# Side-chain requirements of a minibinder for the PCI domain of proteasome regulatory subunit 6

Target, the PCI domain of human 26S proteasome non-ATPase regulatory subunit 6: DFKQAAELFLDTVSTFTSYELMDYKTFVTYTVYVSMIALERPDLREKVIKGAEILEVLHSLPAVRQYLFSLYECRYSVFFQSLAVVEQEMKKDWLFAPHYRYYVREMRIHAYSQLLESYRSLTLGYMAEAFGVGVEFIDQELSRFIAAGRLHCKIDKVNEIVETNRPDS

Starting minibinder, 67 residues: SIEDLDKDDNGLTVKENSTRLLTALLSYFANLFGGKAARAEARGDPQALVEKYRRIARKLLEEIAKL

This is the structural model for those sequences.
């Protein structure tokens, strides 16, 4: 689904000429948005970060560039700031305006999942600091996504600890 | 149900939302490449380029059909 779309968009980047710059910027922007929801870090690195043609365009799209690189580099507070900027751009975009809530929600889940894969356990305080938000916000967010079956971790409310599911546990 | 807890304000599930966004994106780009093909043909550009754009548009439409 999203992965197949992202790969098809990435394969077609080379079809744009220098005189189609506005279409090309839009195409690259949407390709980055889709790739970030669809690809895990290894594929994101190989197919997007190392993509010379995409990087050339991203020099003129600094907000999109920071959005991509902050997630890839695991700088989650910067990523959340960049995602907020992306959200405002999507509200103004005729294609994304009906879908931005869904997209932003999926990207928050994606970032949480990415962080949680690095730990067997971590405190809510650590996670809140990593994302640059309040502890109550992270508690509510994680609780909501756990209840919806979107995150596979547990919260020890007494000790304020998030316990993750490890493959060999 | 887990699916019911995952619904947005409009009552749409994750899968319904993903299908709507993917359809919008794929449709937009299919029309973009269809337009590029038409303009290239009108300009008298090489037929290989026109066919390349048409093939891309067709592949994008095929992805929509899989949804």
């Amino acid at each position: 689904d999203f992965k197949q779309a992202a790969e098809l968009f990435l394969d077609t980047v080379s079809t744009f000429t220098s005189y189609e710059l506005m279409d090309y910027k839009t195409f690259v922007t949407y390709t980055v948005y889709v790739s970030m929801i669809a690809l895990e870090r290894p594929d994101l690195r190989e197919k997007v970060i190392k993509g010379a043609e995409i990087l050339e365009v991203l020099h003129s799209l600094p907000a999109v560039r920071q959005y991509l690189f902050s997630l890839y580099e695991c700088r989650y507070s910067v990523f959340f700031q960049s995602l907020a900027v992306v959200e405002q751009e999507m509200k103004k975009d005729w294609l994304f305006a009906p879908h931005y809530r869904y997209y932003v929600r999926e990207m928050r889940i994606h970032a949480y999942s990415q962080l949680l894969e690095s730990y067997r356990s971590l405190t809510l305080g650590y996670m809140a600091e990593a994302f640059g938000v309040g502890v109550e916000f992270i508690d509510q967010e994680l609780s909501r996504f756990i209840a919806a079956g979107r995150l596979h971790c547990k919260i020890d409310k007494v000790n304020e600890i998030v316990e993750t599911n490890r493959p060999d546990s | 149900s887990i699916e019911d807890l995952d619904k947005d304000d409009n009552g749409l599930t994750v899968k319904e939302n993903s299908t709507r966004l993917l359809t919008a994106l794929l449709s937009y780009f299919a029309n973009l490449f269809g337009g590029k093909a038409a303009r290239a043909e009108a300009r008298g550009d090489p037929q290989a380029l026109v066919e390349k754009y048409r093939r891309i548009a067709r592949k994008l439409l095929e992805e929509i059909a899989k949804l």

All structures and binding effects described here came from a predictive model, and none was measured in an experiment.

The site was a largely helical target surface lined by Phe2, Phe9, Phe27, Tyr30, Leu95, Phe96 and Tyr102. Binder helix 1 lay along it, helix 2 met target Leu8, Phe9 and Thr12, and the N-terminal loop reached target Arg101. Each step mutated the reference, meaning the best design so far, and was compared with it.

## Helix 1 and its flanks

Step 1 combined L32W and K36R, and predicted affinity was slightly lower. Binder Trp32 kept leucine's contact with target Phe16 and added a hydrogen bond to Asp23. Binder Arg36 retained the salt bridge to target Glu20 and hydrogen-bonded to Thr15. However, binder Leu26 and Leu60 both left target Phe9, which may have offset these additions.

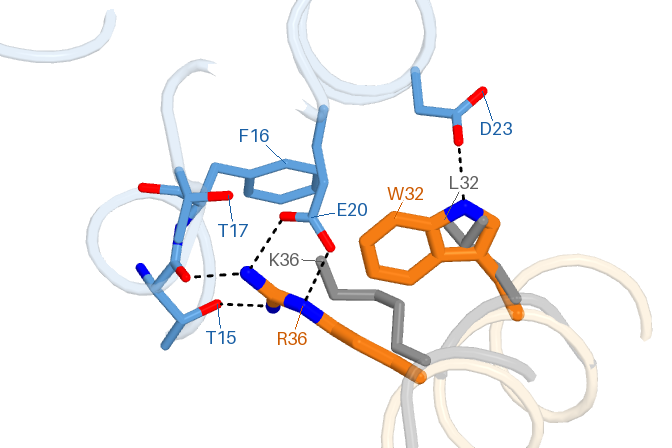
L32W and K36R near target Thr15, Phe16, Glu20 and Asp23, with old side chains gray, new ones orange and target residues blue. Each close-up shows one of several predicted models, with close polar atoms joined by dashes; a bond that most other predictions lack is treated as absent in the text.

In step 2, the D6E and L22G variant was predicted to bind more weakly. Binder Glu6 reached target Ala148, but Gly22 only grazed target Phe2, where leucine had covered both Asp1 and Phe2. Glycine removes packing surface and favors helices poorly, making it the likelier cause, although it was not tested alone.

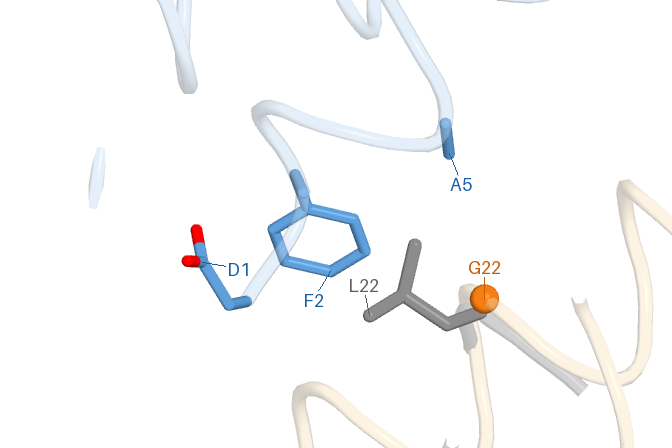
L22G beside target Asp1, Phe2 and Ala5.

Step 3, K36H with I56Y, gave a large predicted loss. The original lysine had paired with target Glu20, and the isoleucine had rested on target Thr12. The variant could not be placed reliably, so its contacts offered no explanation.

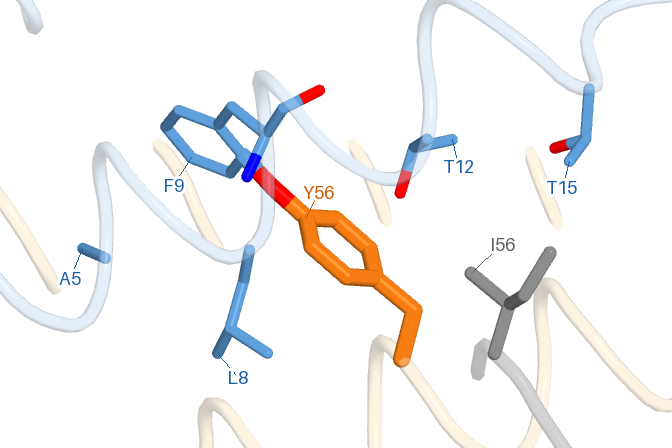
I56Y with target Leu8, Phe9, Thr12 and Thr15.

S18W, in step 4, was expected to reduce affinity sharply. Like serine, the tryptophan touched target Phe2 and Tyr102, and it extended to Ile37, Tyr103 and Glu106. Binder Leu21, one helical turn away, lost its hold on target Phe2 and Tyr102, suggesting that the large ring displaced a well-fitted neighbor.

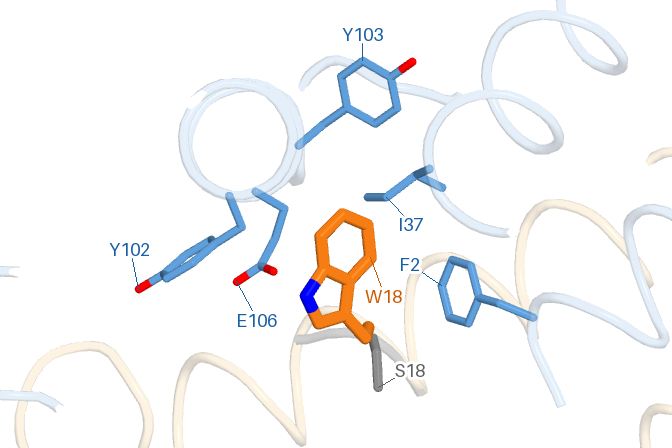
S18W among target Phe2, Ile37, Tyr102, Tyr103 and Glu106.

Step 5 introduced L25W, which was predicted to destabilize the complex greatly. Leucine had nestled among target Tyr30, Val34, Leu95 and Phe96. Tryptophan reached additional residues but gave up target Tyr30, while binder Ala24 and Leu32 lost their contacts with target Leu95 and Phe16. The extra bulk probably disturbed the seating of the helix.

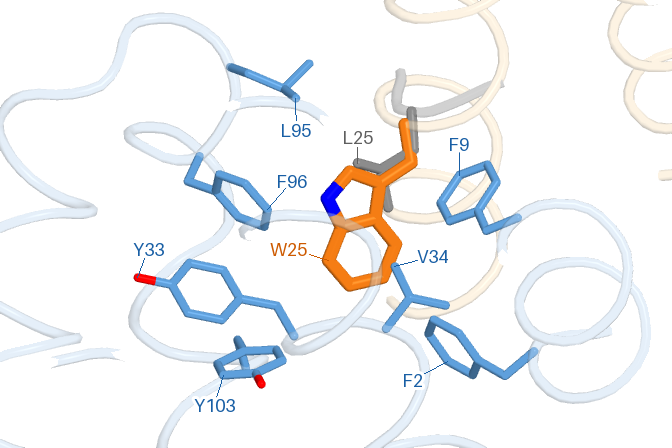
L25W among target Phe2, Phe9, Val34, Leu95 and Phe96.

K36N left predicted affinity essentially unchanged in step 6, and the starting design remained the reference. Asparagine still lay against target Glu20 but could not form lysine's salt bridge, which suggested that this charge pair was dispensable.

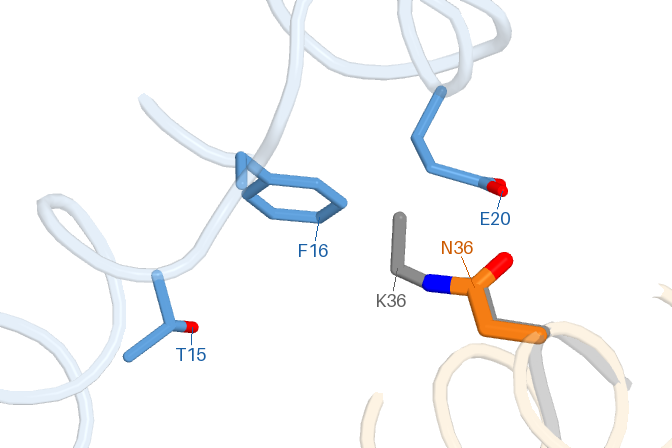
K36N beside target Thr15, Phe16 and Glu20.

Step 7 paired S18M with K59I, and predicted affinity was much lower. Binder Ser18 had contacted target Phe2 and Tyr102, and binder Lys59 had lain on target Leu8. No dependable pose emerged. Crowding at position 18 would agree with step 4, but the two mutations could not be separated.

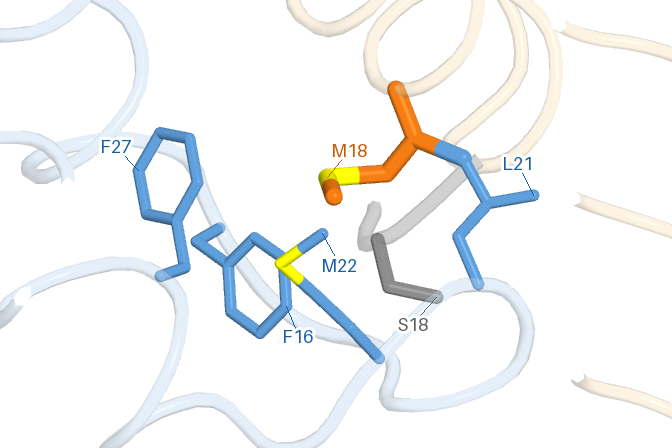
S18M with target Phe16, Leu21, Met22 and Phe27, the reference binder superposed on the variant's pose.

With L22F and K36R, the step 8 variant was predicted to bind more weakly. Binder Phe22 kept target Phe2 and traded Asp1 for Ala5, Val34 and Ile37, while binder Arg36 formed salt bridges to target Asp23 as well as Glu20. Binder Leu21, Ala24 and Tyr28 each lost packing, so added bulk may again have come at the expense of neighbors.

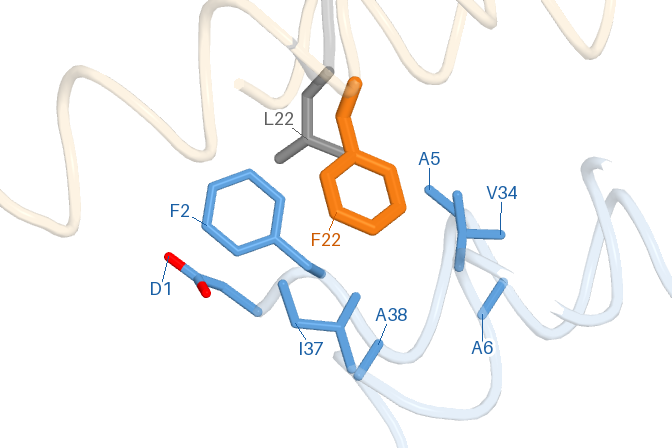
L22F among target Asp1, Phe2, Ala5, Val34 and Ile37.

A24F produced a large predicted loss in step 9. Alanine had sat directly against target Leu95, and the variant had no reliable binding pose. The helix plausibly approached the target too closely here to admit a ring.

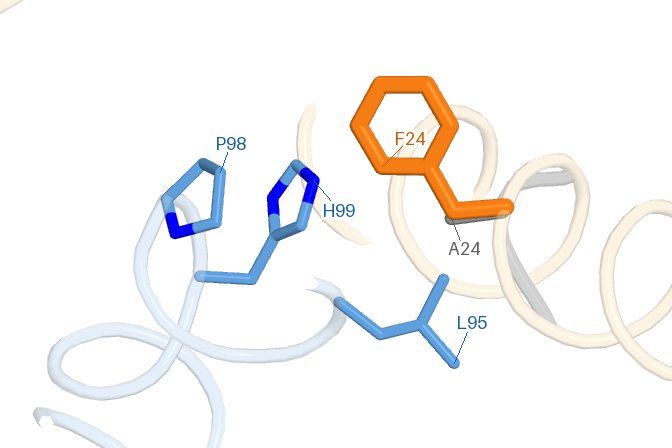
A24F near target Leu95, Pro98 and His99.

## The edges at target Thr12 and His99

Step 10, I56V, made no appreciable difference to predicted affinity and was not retained. The shorter valine nearly lost isoleucine's contact with target Thr12. Either that contact mattered little or new ones compensated, such as a salt bridge from binder Arg39 to target Glu20.

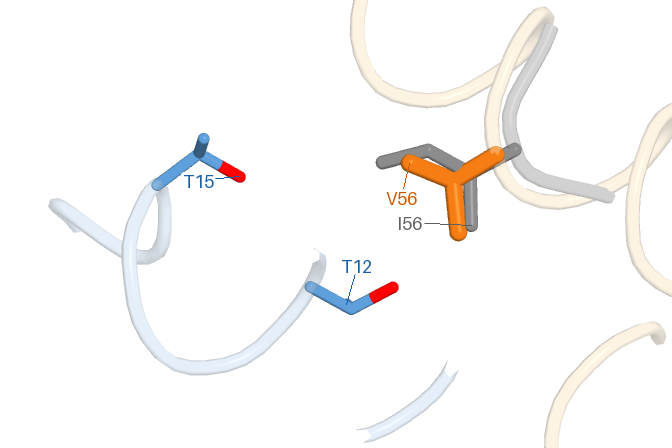
I56V beside target Thr12 and Thr15.

In step 11, I2M and R20N were together predicted to be neutral, leaving the reference unchanged. Binder position 2 had no persistent partner before or after. Binder Asn20 only brushed target His99, against which arginine had packed, so that contact appeared nonessential.

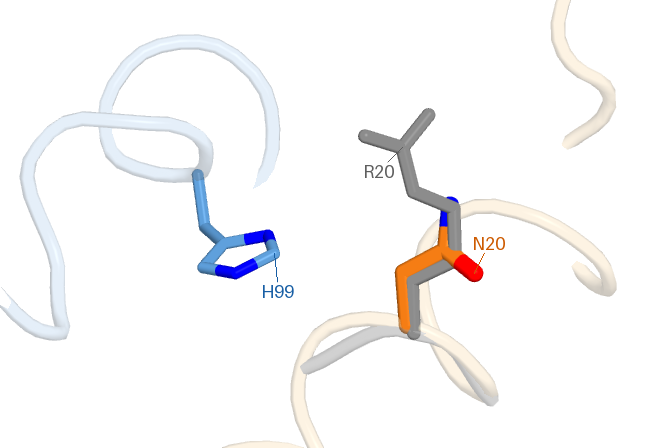
R20N next to target His99.

## The aromatic surface around target Phe9 and Tyr30

L25Y, in step 12, was expected to reduce affinity severely. The variant could not be positioned with confidence. As with tryptophan, the space between target Tyr30, Val34, Leu95 and Phe96 seemed better suited to leucine than to an aromatic ring, and burying a hydroxyl may have added a penalty.

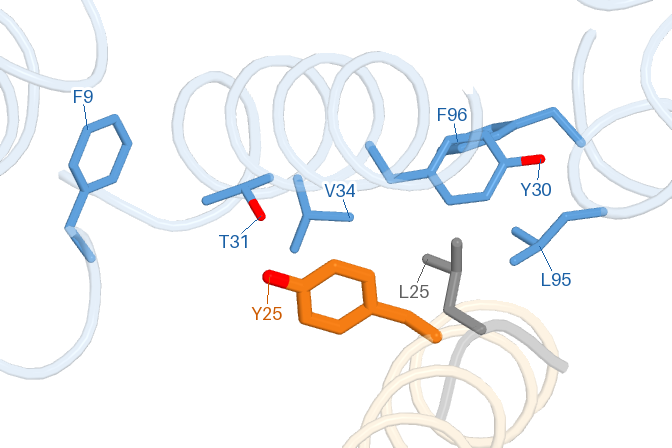
L25Y among target Phe9, Tyr30, Val34, Leu95 and Phe96.

Step 13 introduced L26Y, and the variant was predicted to bind more tightly. Tyrosine preserved leucine's contact with target Phe9 and extended to Ala5, while binder Arg39 gained a salt bridge to target Glu20. This position apparently had room for a ring, since no other contacts were lost. The variant became the reference.

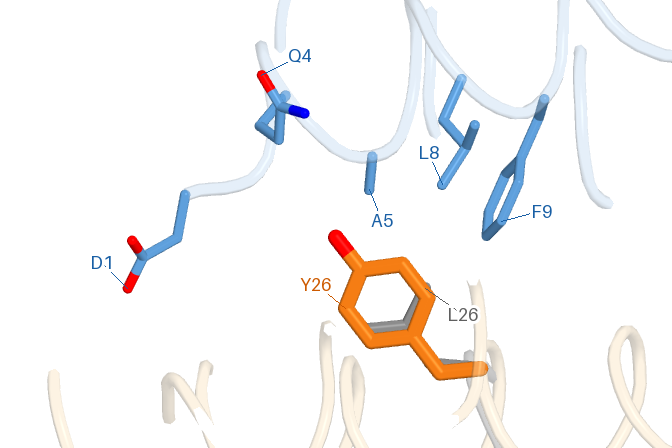
L26Y beside target Gln4, Ala5, Leu8 and Phe9.

Y28Q and R43V together lowered predicted affinity in step 14. Binder Tyr28 had spanned target Thr26, Tyr30, Trp94 and Leu95, whereas glutamine kept only Leu95. Binder Val43 lacked the hydrogen bond and packing that arginine had made with target Tyr19. Either loss could have contributed.

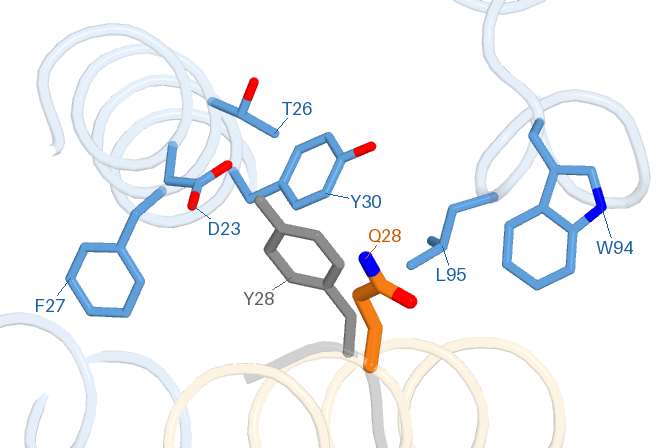
Y28Q with target Thr26, Tyr30, Trp94 and Leu95.

Step 15 combined D6V with F29A and yielded a predicted gain, so both joined L26Y in the reference. Binder Val6 settled on target Ala148, whereas aspartate had only skimmed target Arg150. Binder Ala29 kept target Phe9 but released Phe27 and Tyr30. Meanwhile, binder Tyr28 reached target Phe27, and binder Tyr26 exchanged its contact with target Phe9 for a hydrogen bond to the Ala5 backbone. Removing a ring may have let the neighboring tyrosines fit better, although neither mutation was tested alone.

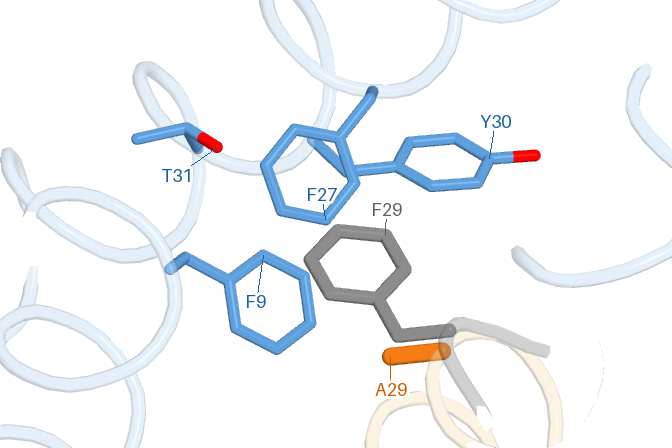
F29A among target Phe9, Phe27, Tyr30 and Thr31.

## The N-terminal loop and the helix face at target Leu95

In step 16, E3W with A24Y was predicted to destabilize the complex substantially. The mutations removed a salt bridge to target Arg150 and replaced the small residue facing target Leu95. No trustworthy pose was obtained. The result resembled that of A24F, but a contribution from E3W could not be excluded.

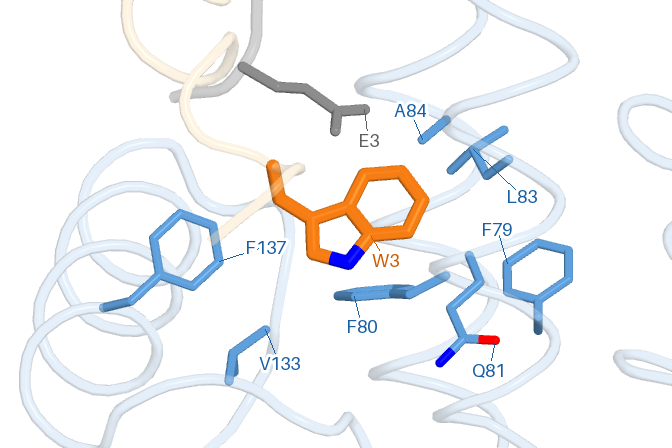
E3W with target Phe79, Phe80, Leu83 and Phe137, the reference binder superposed on the variant's pose.

Predicted affinity stayed about level with V6L in step 17, and valine was retained. Both side chains rested on target Ala148, so the longer one seemed to offer no advantage.

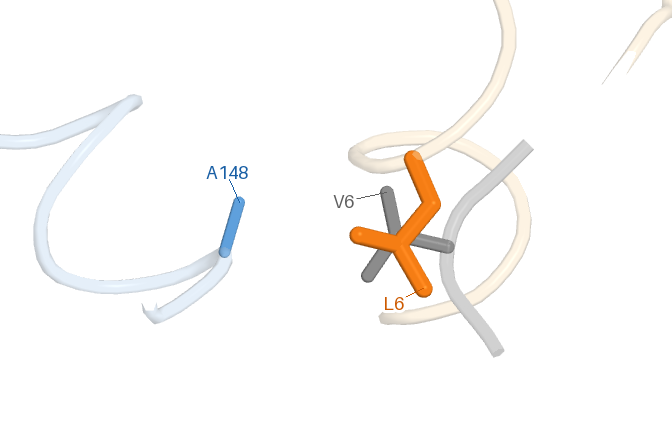
V6L beside target Ala148.

The Y28L variant of step 18 was predicted to bind far more weakly. Leucine kept target Tyr30 and Leu95 but exchanged Thr26 and Phe27 for Phe9 and Met22. Binder Leu25 also lost target Tyr30, Leu95 and Phe96. The broad tyrosine ring therefore seemed to help hold the center of the helix in place, a role that hydrophobicity alone did not fill.

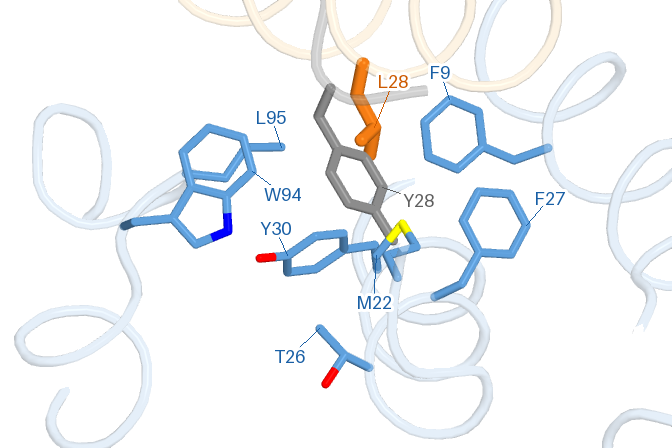
Y28L among target Phe9, Met22, Thr26, Phe27, Tyr30 and Leu95.

Step 19, D9E, was expected to enhance affinity and was retained. Binder Asp9, although paired with target Arg101 at the start, had no stable partner in the current reference. Glutamate formed a salt bridge with target Arg105, as did the adjacent binder Asp8. The additional methylene probably supplied the reach for this pairing.

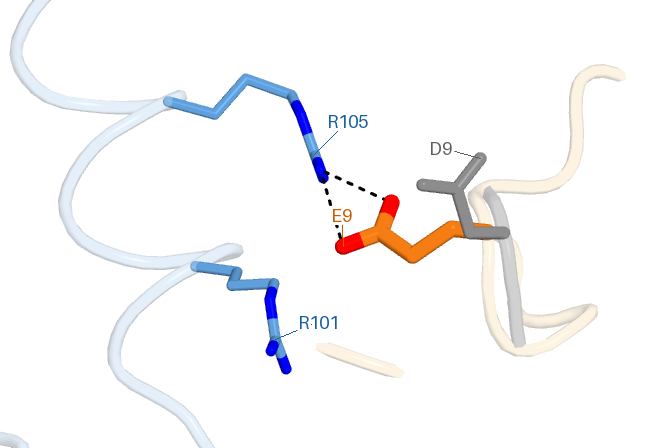
D9E near target Arg101 and Arg105.

## The interface as a whole

The best design carried D6V, D9E, L26Y and F29A, had a confidently modelled interface, and was predicted to bind far more tightly than the start: SIEDLVKDENGLTVKENSTRLLTALYSYAANLFGGKAARAEARGDPQALVEKYRRIARKLLEEIAKL

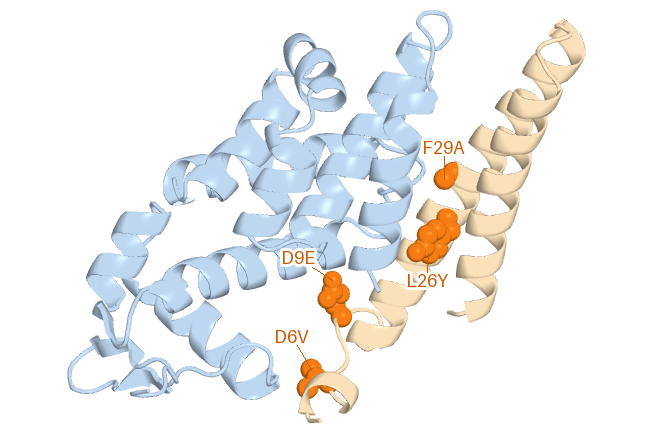
The final complex, with the target pale blue, the binder pale orange and the side chains that differ from the start as orange spheres.

The predictions favored a closely fitted hydrophobic helix on the target's aromatic surface. Binder Leu21, Leu22, Leu25 and Tyr28 formed its core, with Leu32 and Phe33 covering target Phe16 and Phe27, although binder Leu21 and Phe33 were never varied. Leucine was preferred at position 25 and tyrosine at 26 and 28. Small residues suited positions 18 and 24, and alanine at 29 was favored in combination with Val6. In the binder loop, the predictions supported an aliphatic residue at 6 facing target Ala148 and glutamate at 9 facing target Arg105. Binder positions 20, 36 and 56 each tolerated a shorter side chain.

The predictions argued against bulky residues at binder positions 18 and 24, aromatic rings at 25 and removal of the ring at 28. Glycine and phenylalanine at 22 were also disfavored, though only in paired mutations. Added bulk was favored where it extended the interface without displacing the neighboring hydrophobic contacts.